How do you grip a surface where greasy side chains lie between negative charges? This site on a bacterial acyl carrier protein posed that problem: its exposed aromatic and aliphatic groups invited burial, while the carboxylates beside them needed water or a polar partner.

The target sequence: MENQIREFIETTFLVQFGTDIDEHTDLFKAGVIDSFGYVQLIHFIEREFSITYTEEEMLTQILTTFDSLVESVRDKVALA

The starting binder, a nanobody: EVQLVESGGGLVQAGGSLRLSCVASGIDVDRHILAWYRQPPGNERDWVATIIVDYTLYADSVKGRFTVSRDNAKNTLYLQMNSLEPEDTATYYCWDFQTDIWGQGTLVTVSS

Modelled complex:
Amino acid sequence: MENQIREFIETTFLVQFGTDIDEHTDLFKAGVIDSFGYVQLIHFIEREFSITYTEEEMLTQILTTFDSLVESVRDKVALA
Amino acid sequence: EVQLVESGGGLVQAGGSLRLSCVASGIDVDRHILAWYRQPPGNERDWVATIIVDYTLYADSVKGRFTVSRDNAKNTLYLQMNSLEPEDTATYYCWDFQTDIWGQGTLVTVSS
Repeated sequence: MENQIREFIETTFLVQFGTDIDEHTDLFKAGVIDSFGYVQLIHFIEREFSITYTEEEMLTQILTTFDSLVESVRDKVALA
Repeated sequence: EVQLVESGGGLVQAGGSLRLSCVASGIDVDRHILAWYRQPPGNERDWVATIIVDYTLYADSVKGRFTVSRDNAKNTLYLQMNSLEPEDTATYYCWDFQTDIWGQGTLVTVSS
């Protein structure tokens, strides 16, 4: 799970964990992602882990860090 | 450098319609998470609606009456308000999640 999300972020947004960002970096404020990048990231997660985010979930709790993404995915998979 | 300017407010009769505009500079509206808030007289600022790409979410109090949209060519966010009620009277603000910048607001007054 974590390695797949990490790899997607690095290859899609052309950054390296440990060099450019870490697990706590706010990806919006660091300029790594914009609104399109966020939607692209959520869609990747839905496909890769066979889970669904509702519009309410996407817009009420914006997942700005790698750690928050992983926690959200872990919680979603546990409820499935 | 980042600026949001709301316009289109005014006095309208209950049941009427109004369209608010939020013109952005320093950002592209299609690349940002944007929201409308409103502050009724003597009250706190309440969330109204959020847009991210093509996804929208509305407060329960405005669902079915208000619609958020944008025009990328004009770099403008819109709030279409239909079936207005006196309870919709407020100063309306647009907000950019990524920069935490607010507009100056536009006053909407709905008379009974």

Every complex here was modelled, and every binding outcome was predicted from those models, not measured. Residues are numbered sequentially along each chain, without an antibody scheme.

At the outset, the binder's CDR1 loop lay against target Asp34, Ser35 and Phe36. CDR2 reached target Val39, His43 and the helix bearing Glu55, Glu56 and Leu59, while CDR3 covered target Phe28, Ile62 and Thr64. Each mutant was made from, and compared with, the best design so far, which I'll call the working design.

## Mutant 1: T50Y, I51Q, T56I

Together, T50Y, I51Q and T56I scored below the starting design. Binder Tyr50 rested on target Leu59 as threonine had, Gln51 lost a faint contact with that leucine, and position 56 stayed peripheral. Such small shifts did not explain the decline.

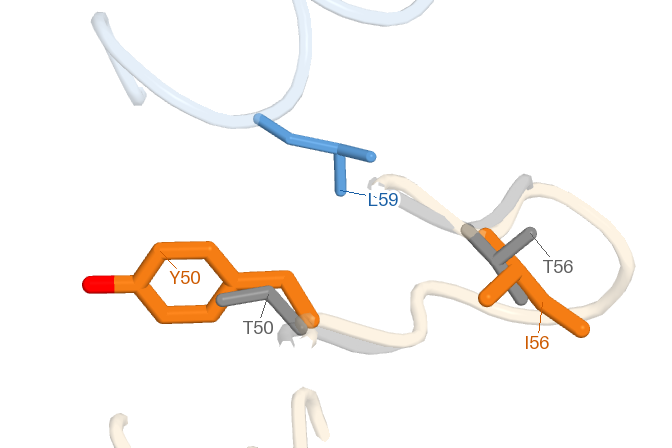
Binder substitutions T50Y and T56I beside target Leu59, with old side chains gray, new ones orange and target residues blue. These views use one predicted model apiece and draw its polar contacts as dashes; the discussion ignores those that don't recur across predictions.

## Mutant 2: I33Y

With I33Y, computed binding went down sharply. Binder Ile33 had nestled against target Phe28 and Ile62, but the mutant could not be placed reliably. The tyrosine ring was probably too bulky for that space.

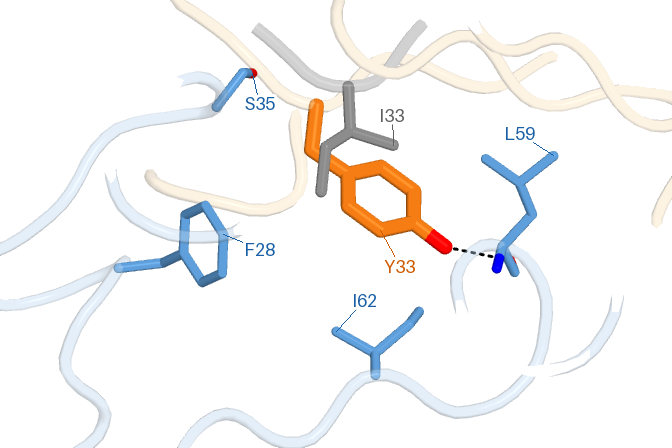
I33Y with target Phe28, Ser35, Leu59 and Ile62.

## Mutant 3: I51L, I52V, Y55I

Combining I51L, I52V and Y55I left predicted binding about level. Binder Ile55 gave up target Val39 and the hydrogen bond to His43, but kept Glu55 and Met58 and added Leu59. Binder Val52 picked up target Ser35, and Leu51 made no lasting contact. New packing may have offset the losses, but a tie did not replace the working design.

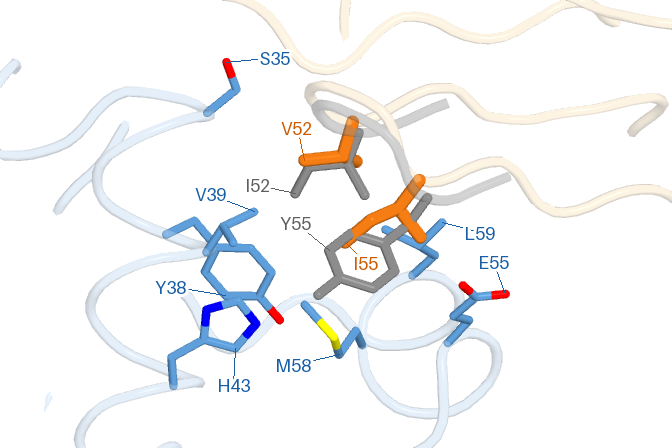
Y55I and I52V among target Ser35, Val39, His43, Glu55, Met58 and Leu59.

## Mutant 4: I33P

I33P scored on a par with the working design. The proline kept target Phe28 but lost Ile62, and binder Asp30 lost its backbone hydrogen bond to target Ser35. Perhaps in compensation, binder Ile52 met that serine, and binder Gln98 hydrogen-bonded to the target backbone at Phe28 and Ile33.

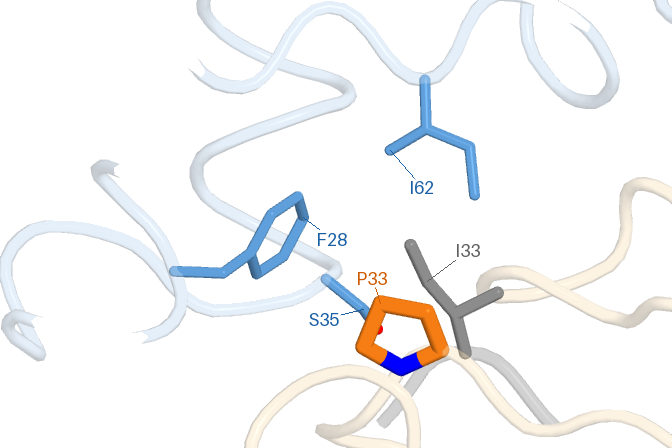
I33P with target Phe28, Ser35 and Ile62.

## Mutant 5: H32L

H32L was predicted to impair binding. Binder His32 had made a backbone hydrogen bond with target Ser35, whereas leucine only grazed Ser35 and Phe28. Binder Ile52 gained contact with the serine, apparently too little to compensate. A side chain can influence where its backbone sits, and histidine may have held this loop in position.

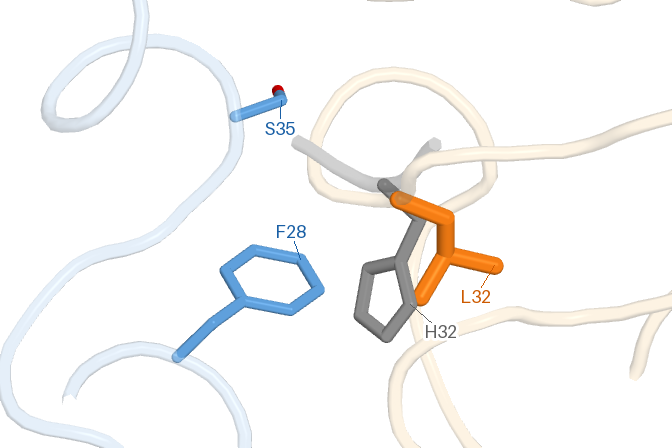
H32L beside target Phe28 and Ser35.

## Mutant 6: I51Y, Y55L, F97G

The trio I51Y, Y55L and F97G underperformed badly in silico, yielding no trustworthy complex. Binder position 51 had been marginal, but Tyr55 had covered target Val39, Glu55 and Met58, and binder Phe97 had covered target Phe28, Ile62 and Thor64. Removing both rings plausibly weakened two separate footholds.

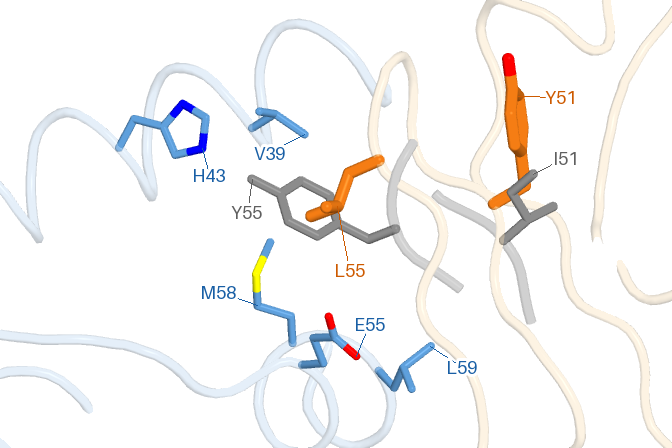
Y55L and I51Y with target Val39, His43, Glu55, Met58 and Leu59.

## Mutant 7: R31K, T50F, Q98M

Computed binding fell with R31K, T50F and Q98M. Binder Lys31 kept the backbone hydrogen bonds to target Ser35 but lost arginine's salt bridge to Asp34. Binder Met98 added packing against that aspartate, and Phe50 stayed on target Leu59. Again a ring at binder position 50 found no new partner, though the cost could not be assigned to one substitution.

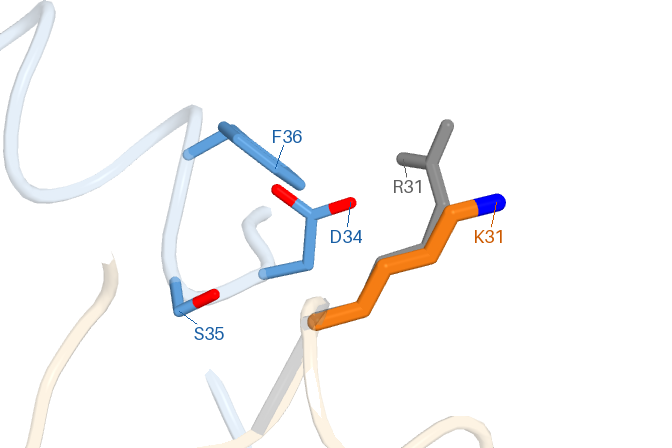
R31K beside target Asp34, Ser35 and Phe36.

## Mutant 8: R31K, Y55F, Q98I

R31K, Y55F and Q98I made little difference to predicted binding. The salt bridge to target Asp34 and the hydrogen bond to target His43 both disappeared, while all three positions kept their packing and binder Ile52 gained target Ser35. Neither polar link seemed essential, which cast suspicion on T50F in the previous mutant.

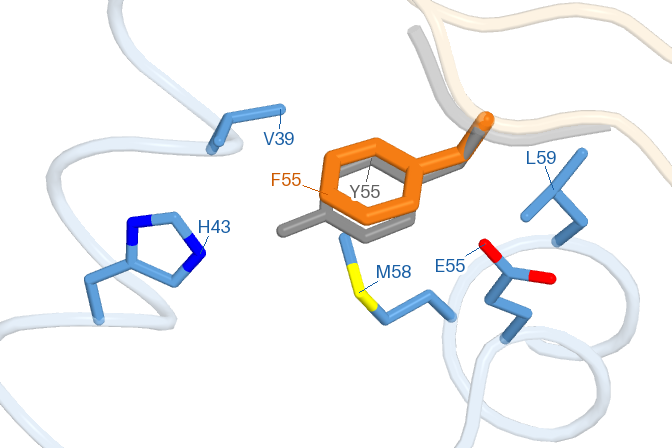
Y55F among target Val39, His43, Glu55, Met58 and Leu59.

## Mutant 9: D30H, L57R, F97L

The mutant carrying D30H, L57R and F97L scored below the working design. Binder His30 preserved the old contacts, and Arg57 added a salt bridge to target Glu56. Binder Leu97, however, held only target Ile62, letting go of Phe28 and Thor64. Lost aromatic packing may have outweighed the new charge pair.

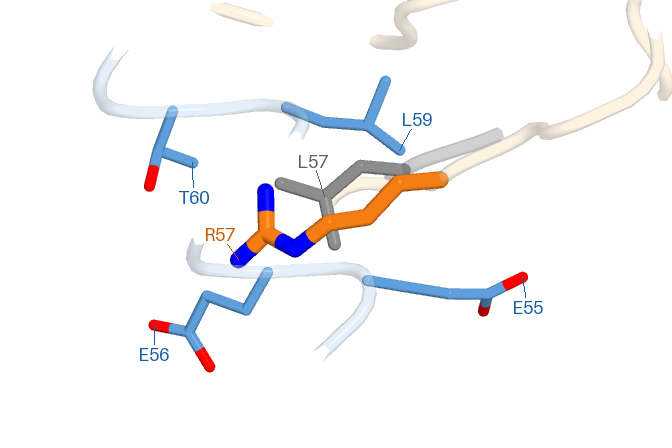
L57R with target Glu55, Glu56, Leu59 and Thr60.

## Mutant 10: I33L, I51G, T56R

I33L, I51G and T56R underperformed in silico. Binder Leu33 lost target Phe28 and merely brushed Leu59 and Ile62, while binder Gly51 and Arg56 offered little contact. Binder Ile52 moved onto target Phe28 and Ser35, and binder Phe97 traded target Thor64 for Lys29. Leucine's different branching or glycine's flexibility could have unsettled the fit.

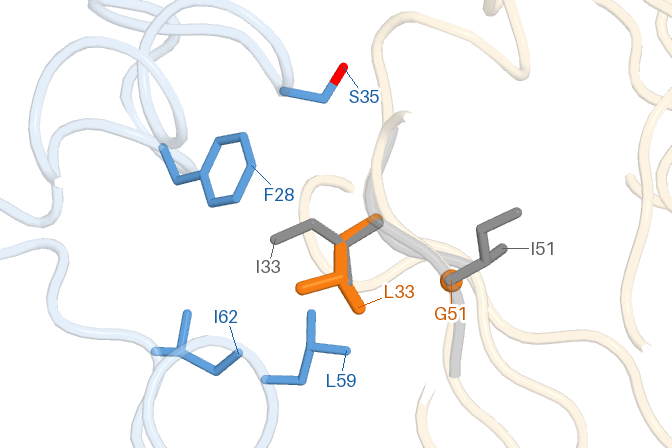
I33L and I51G with target Phe28, Ser35, Leu59 and Ile62.

## Mutant 11: R31T

After R31T, computed binding was essentially unchanged. Threonine lost the salt bridge but still lay against target Asp34 and Phe36 and kept the backbone hydrogen bonds to Ser35. Here, backbone placement appeared to matter more than charge.

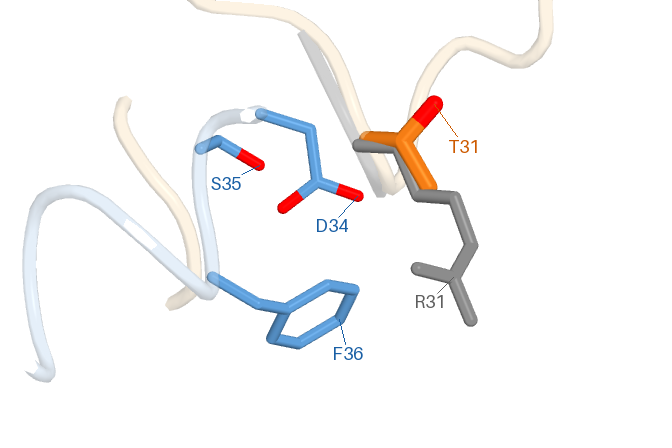
R31T beside target Asp34, Ser35 and Phe36.

## Mutant 12: D30K, L57H, Q98M

D30K, L57H and Q98M were predicted to improve binding, and all three entered the working design. Binder Lys30 and His57 kept their predecessors' contacts, while Met98 reached target Asp34 as well as Phe28. That packing may have helped, as may swapping a negative charge for a positive one near an acidic target. Neither was tested alone, and Q98M had also appeared in a mutant that scored lower.

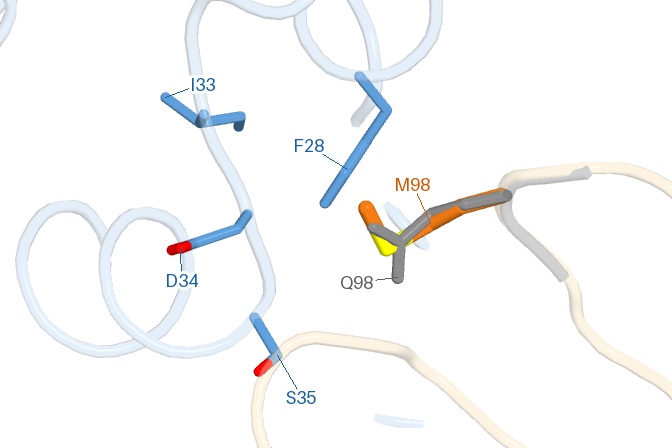
Q98M with target Phe28, Ile33, Asp34 and Ser35.

## Mutant 13: T50S, D54G, T56L

T50S, D54G and T56L scored below the new working design. Binder Ser50 still met target Leu59, and positions 54 and 56 still only skimmed the target near Glu55. The contacts offered no explanation.

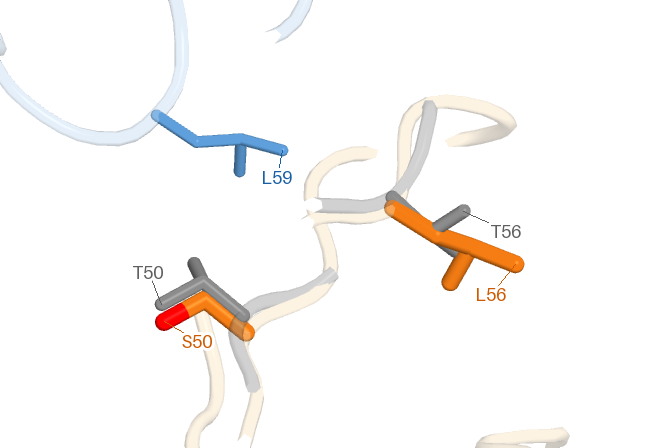
T56L and T50S beside target Leu59.

## Mutant 14: R31G, I33V, I52F

Computed binding dropped steeply with R31G, I33V and I52F, and no dependable arrangement emerged. Binder Arg31 had held target Asp34 through Phe36, binder Ile33 had touched target Phe28, and binder Ile52 had lain against target Tyr38 and Leu59. A looser CDR1 or a crowded ring at position 52 might have been responsible.

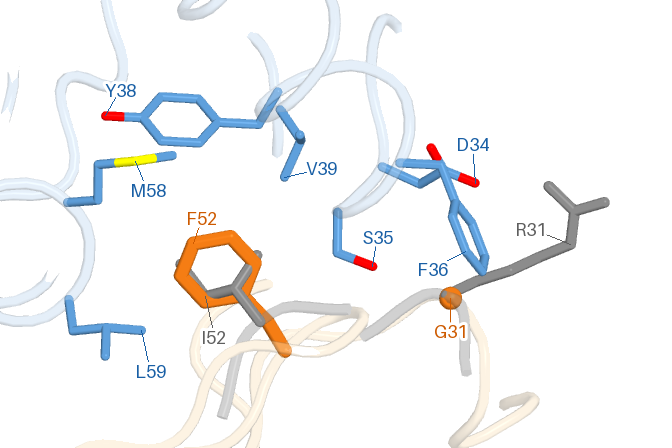
I52F and R31G among target Asp34, Ser35, Phe36, Tyr38 and Leu59.

## Mutant 15: Y55S

Y55S was predicted to impair binding. Serine kept none of tyrosine's contacts with target Val39, His43, Glu55 and Met58. Binder Ile33 and Ile52 found new partners, but packing elsewhere on target Glu56, Leu59 and Ile62 was lost. Since phenylalanine and isoleucine had been tolerated in combinations, nonpolar bulk seemed more useful here than a hydroxyl.

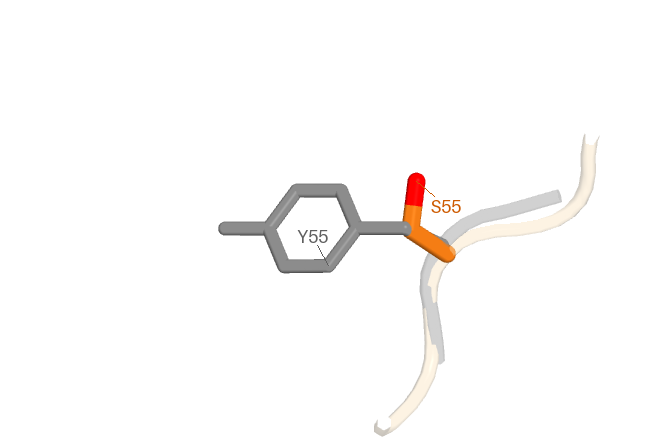
Y55S, with the old binder laid onto the new pose and no target residue near enough to draw.

## Mutant 16: K30R

K30R performed about the same in silico, so lysine stayed. Arginine kept the positive charge, the backbone hydrogen bond to target Ser35 and the contact with Phe36, and its larger head group apparently added nothing.

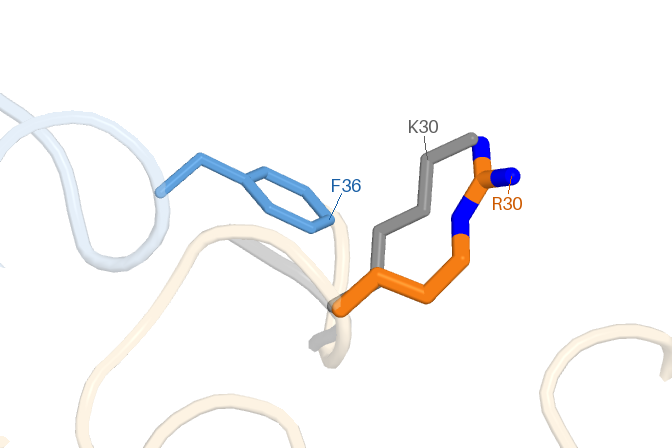
K30R beside target Phe36.

## Mutant 17: H57Y

With H57Y, computed binding went up, and tyrosine joined the working design. It retained target Glu56 and Leu59, extended to Glu55 and Thr60, and hydrogen-bonded to Glu56. The binder's framework Trp47 also met target Thr60, and binder Tyr55 reached target Leu59. A larger ring with a polar tip probably suited this partly greasy, partly acidic helix.

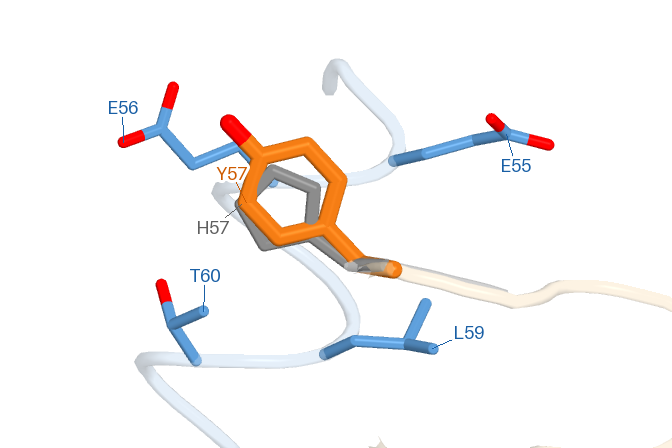
H57Y with target Glu55, Glu56, Leu59 and Thr60.

## Mutant 18: R31P, I33L, M98I

R31P, I33L and M98I scored far below the working design, with no credible placement on the target. Binder Arg31 had made backbone hydrogen bonds to target Ser35, which proline, rigid and lacking an amide hydrogen, could have disrupted. Binder positions 33 and 98 had both leaned on target Phe28, so their reshaping may also have contributed.

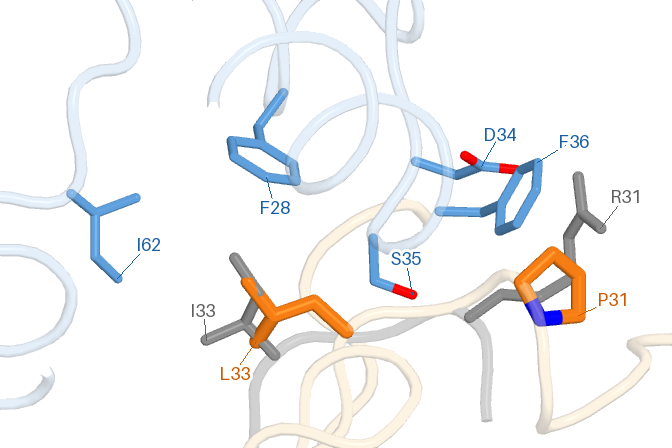
R31P and I33L among target Phe28, Asp34, Ser35, Phe36 and Ile62.

## What this target wants

The best design overall was mutant 17: EVQLVESGGGLVQAGGSLRLSCVASGIDVKRHILAWYRQPPGNERDWVATIIVDYTYYADSVKGRFTVSRDNAKNTLYLQMNSLEPEDTATYYCWDFMTDIWGQGTLVTVSS

It carried D30K, L57Y and Q98M relative to the start and scored far above it in silico, although its modelled interface was only moderately confident.

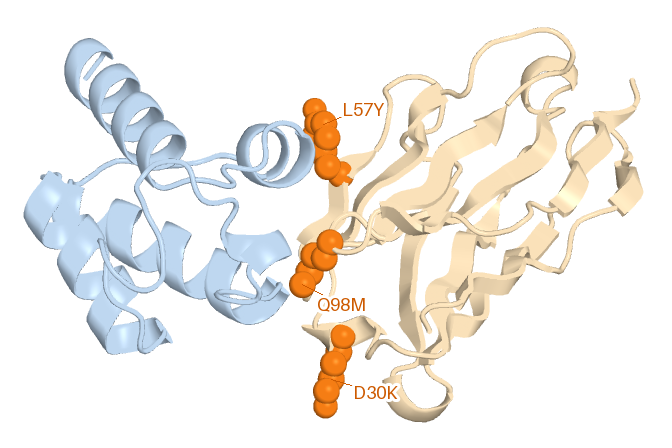
The whole final complex, with the target pale blue, the binder pale orange and side chains that differ from the start as orange spheres.

So what should you take away? The predictions favored a CDR1 whose positions 30 to 32 kept their backbone hydrogen bonds to target Ser35. Lysine or arginine served at binder position 30, arginine or threonine at 31, and histidine at 32. Binder position 33 suited a compact nonpolar residue, isoleucine or proline, against target Phe28.

Around that anchor, they favored broad packing: the binder's aliphatic residues at 52 and 53, a sizeable hydrophobe at 55, phenylalanine at 97 and, less certainly, methionine at 98. The clearest single gain came from binder Tyr57, which both covered the target helix and hydrogen-bonded to its Glu56.

The predictions argued against leucine at binder position 32, tyrosine at 33 and serine at 55. With less certainty, because other substitutions came along, they also disfavored replacing binder Thr50 or Phe97, or putting glycine or proline at 31. On this acidic surface, they appeared to reward close fit more consistently than salt bridges.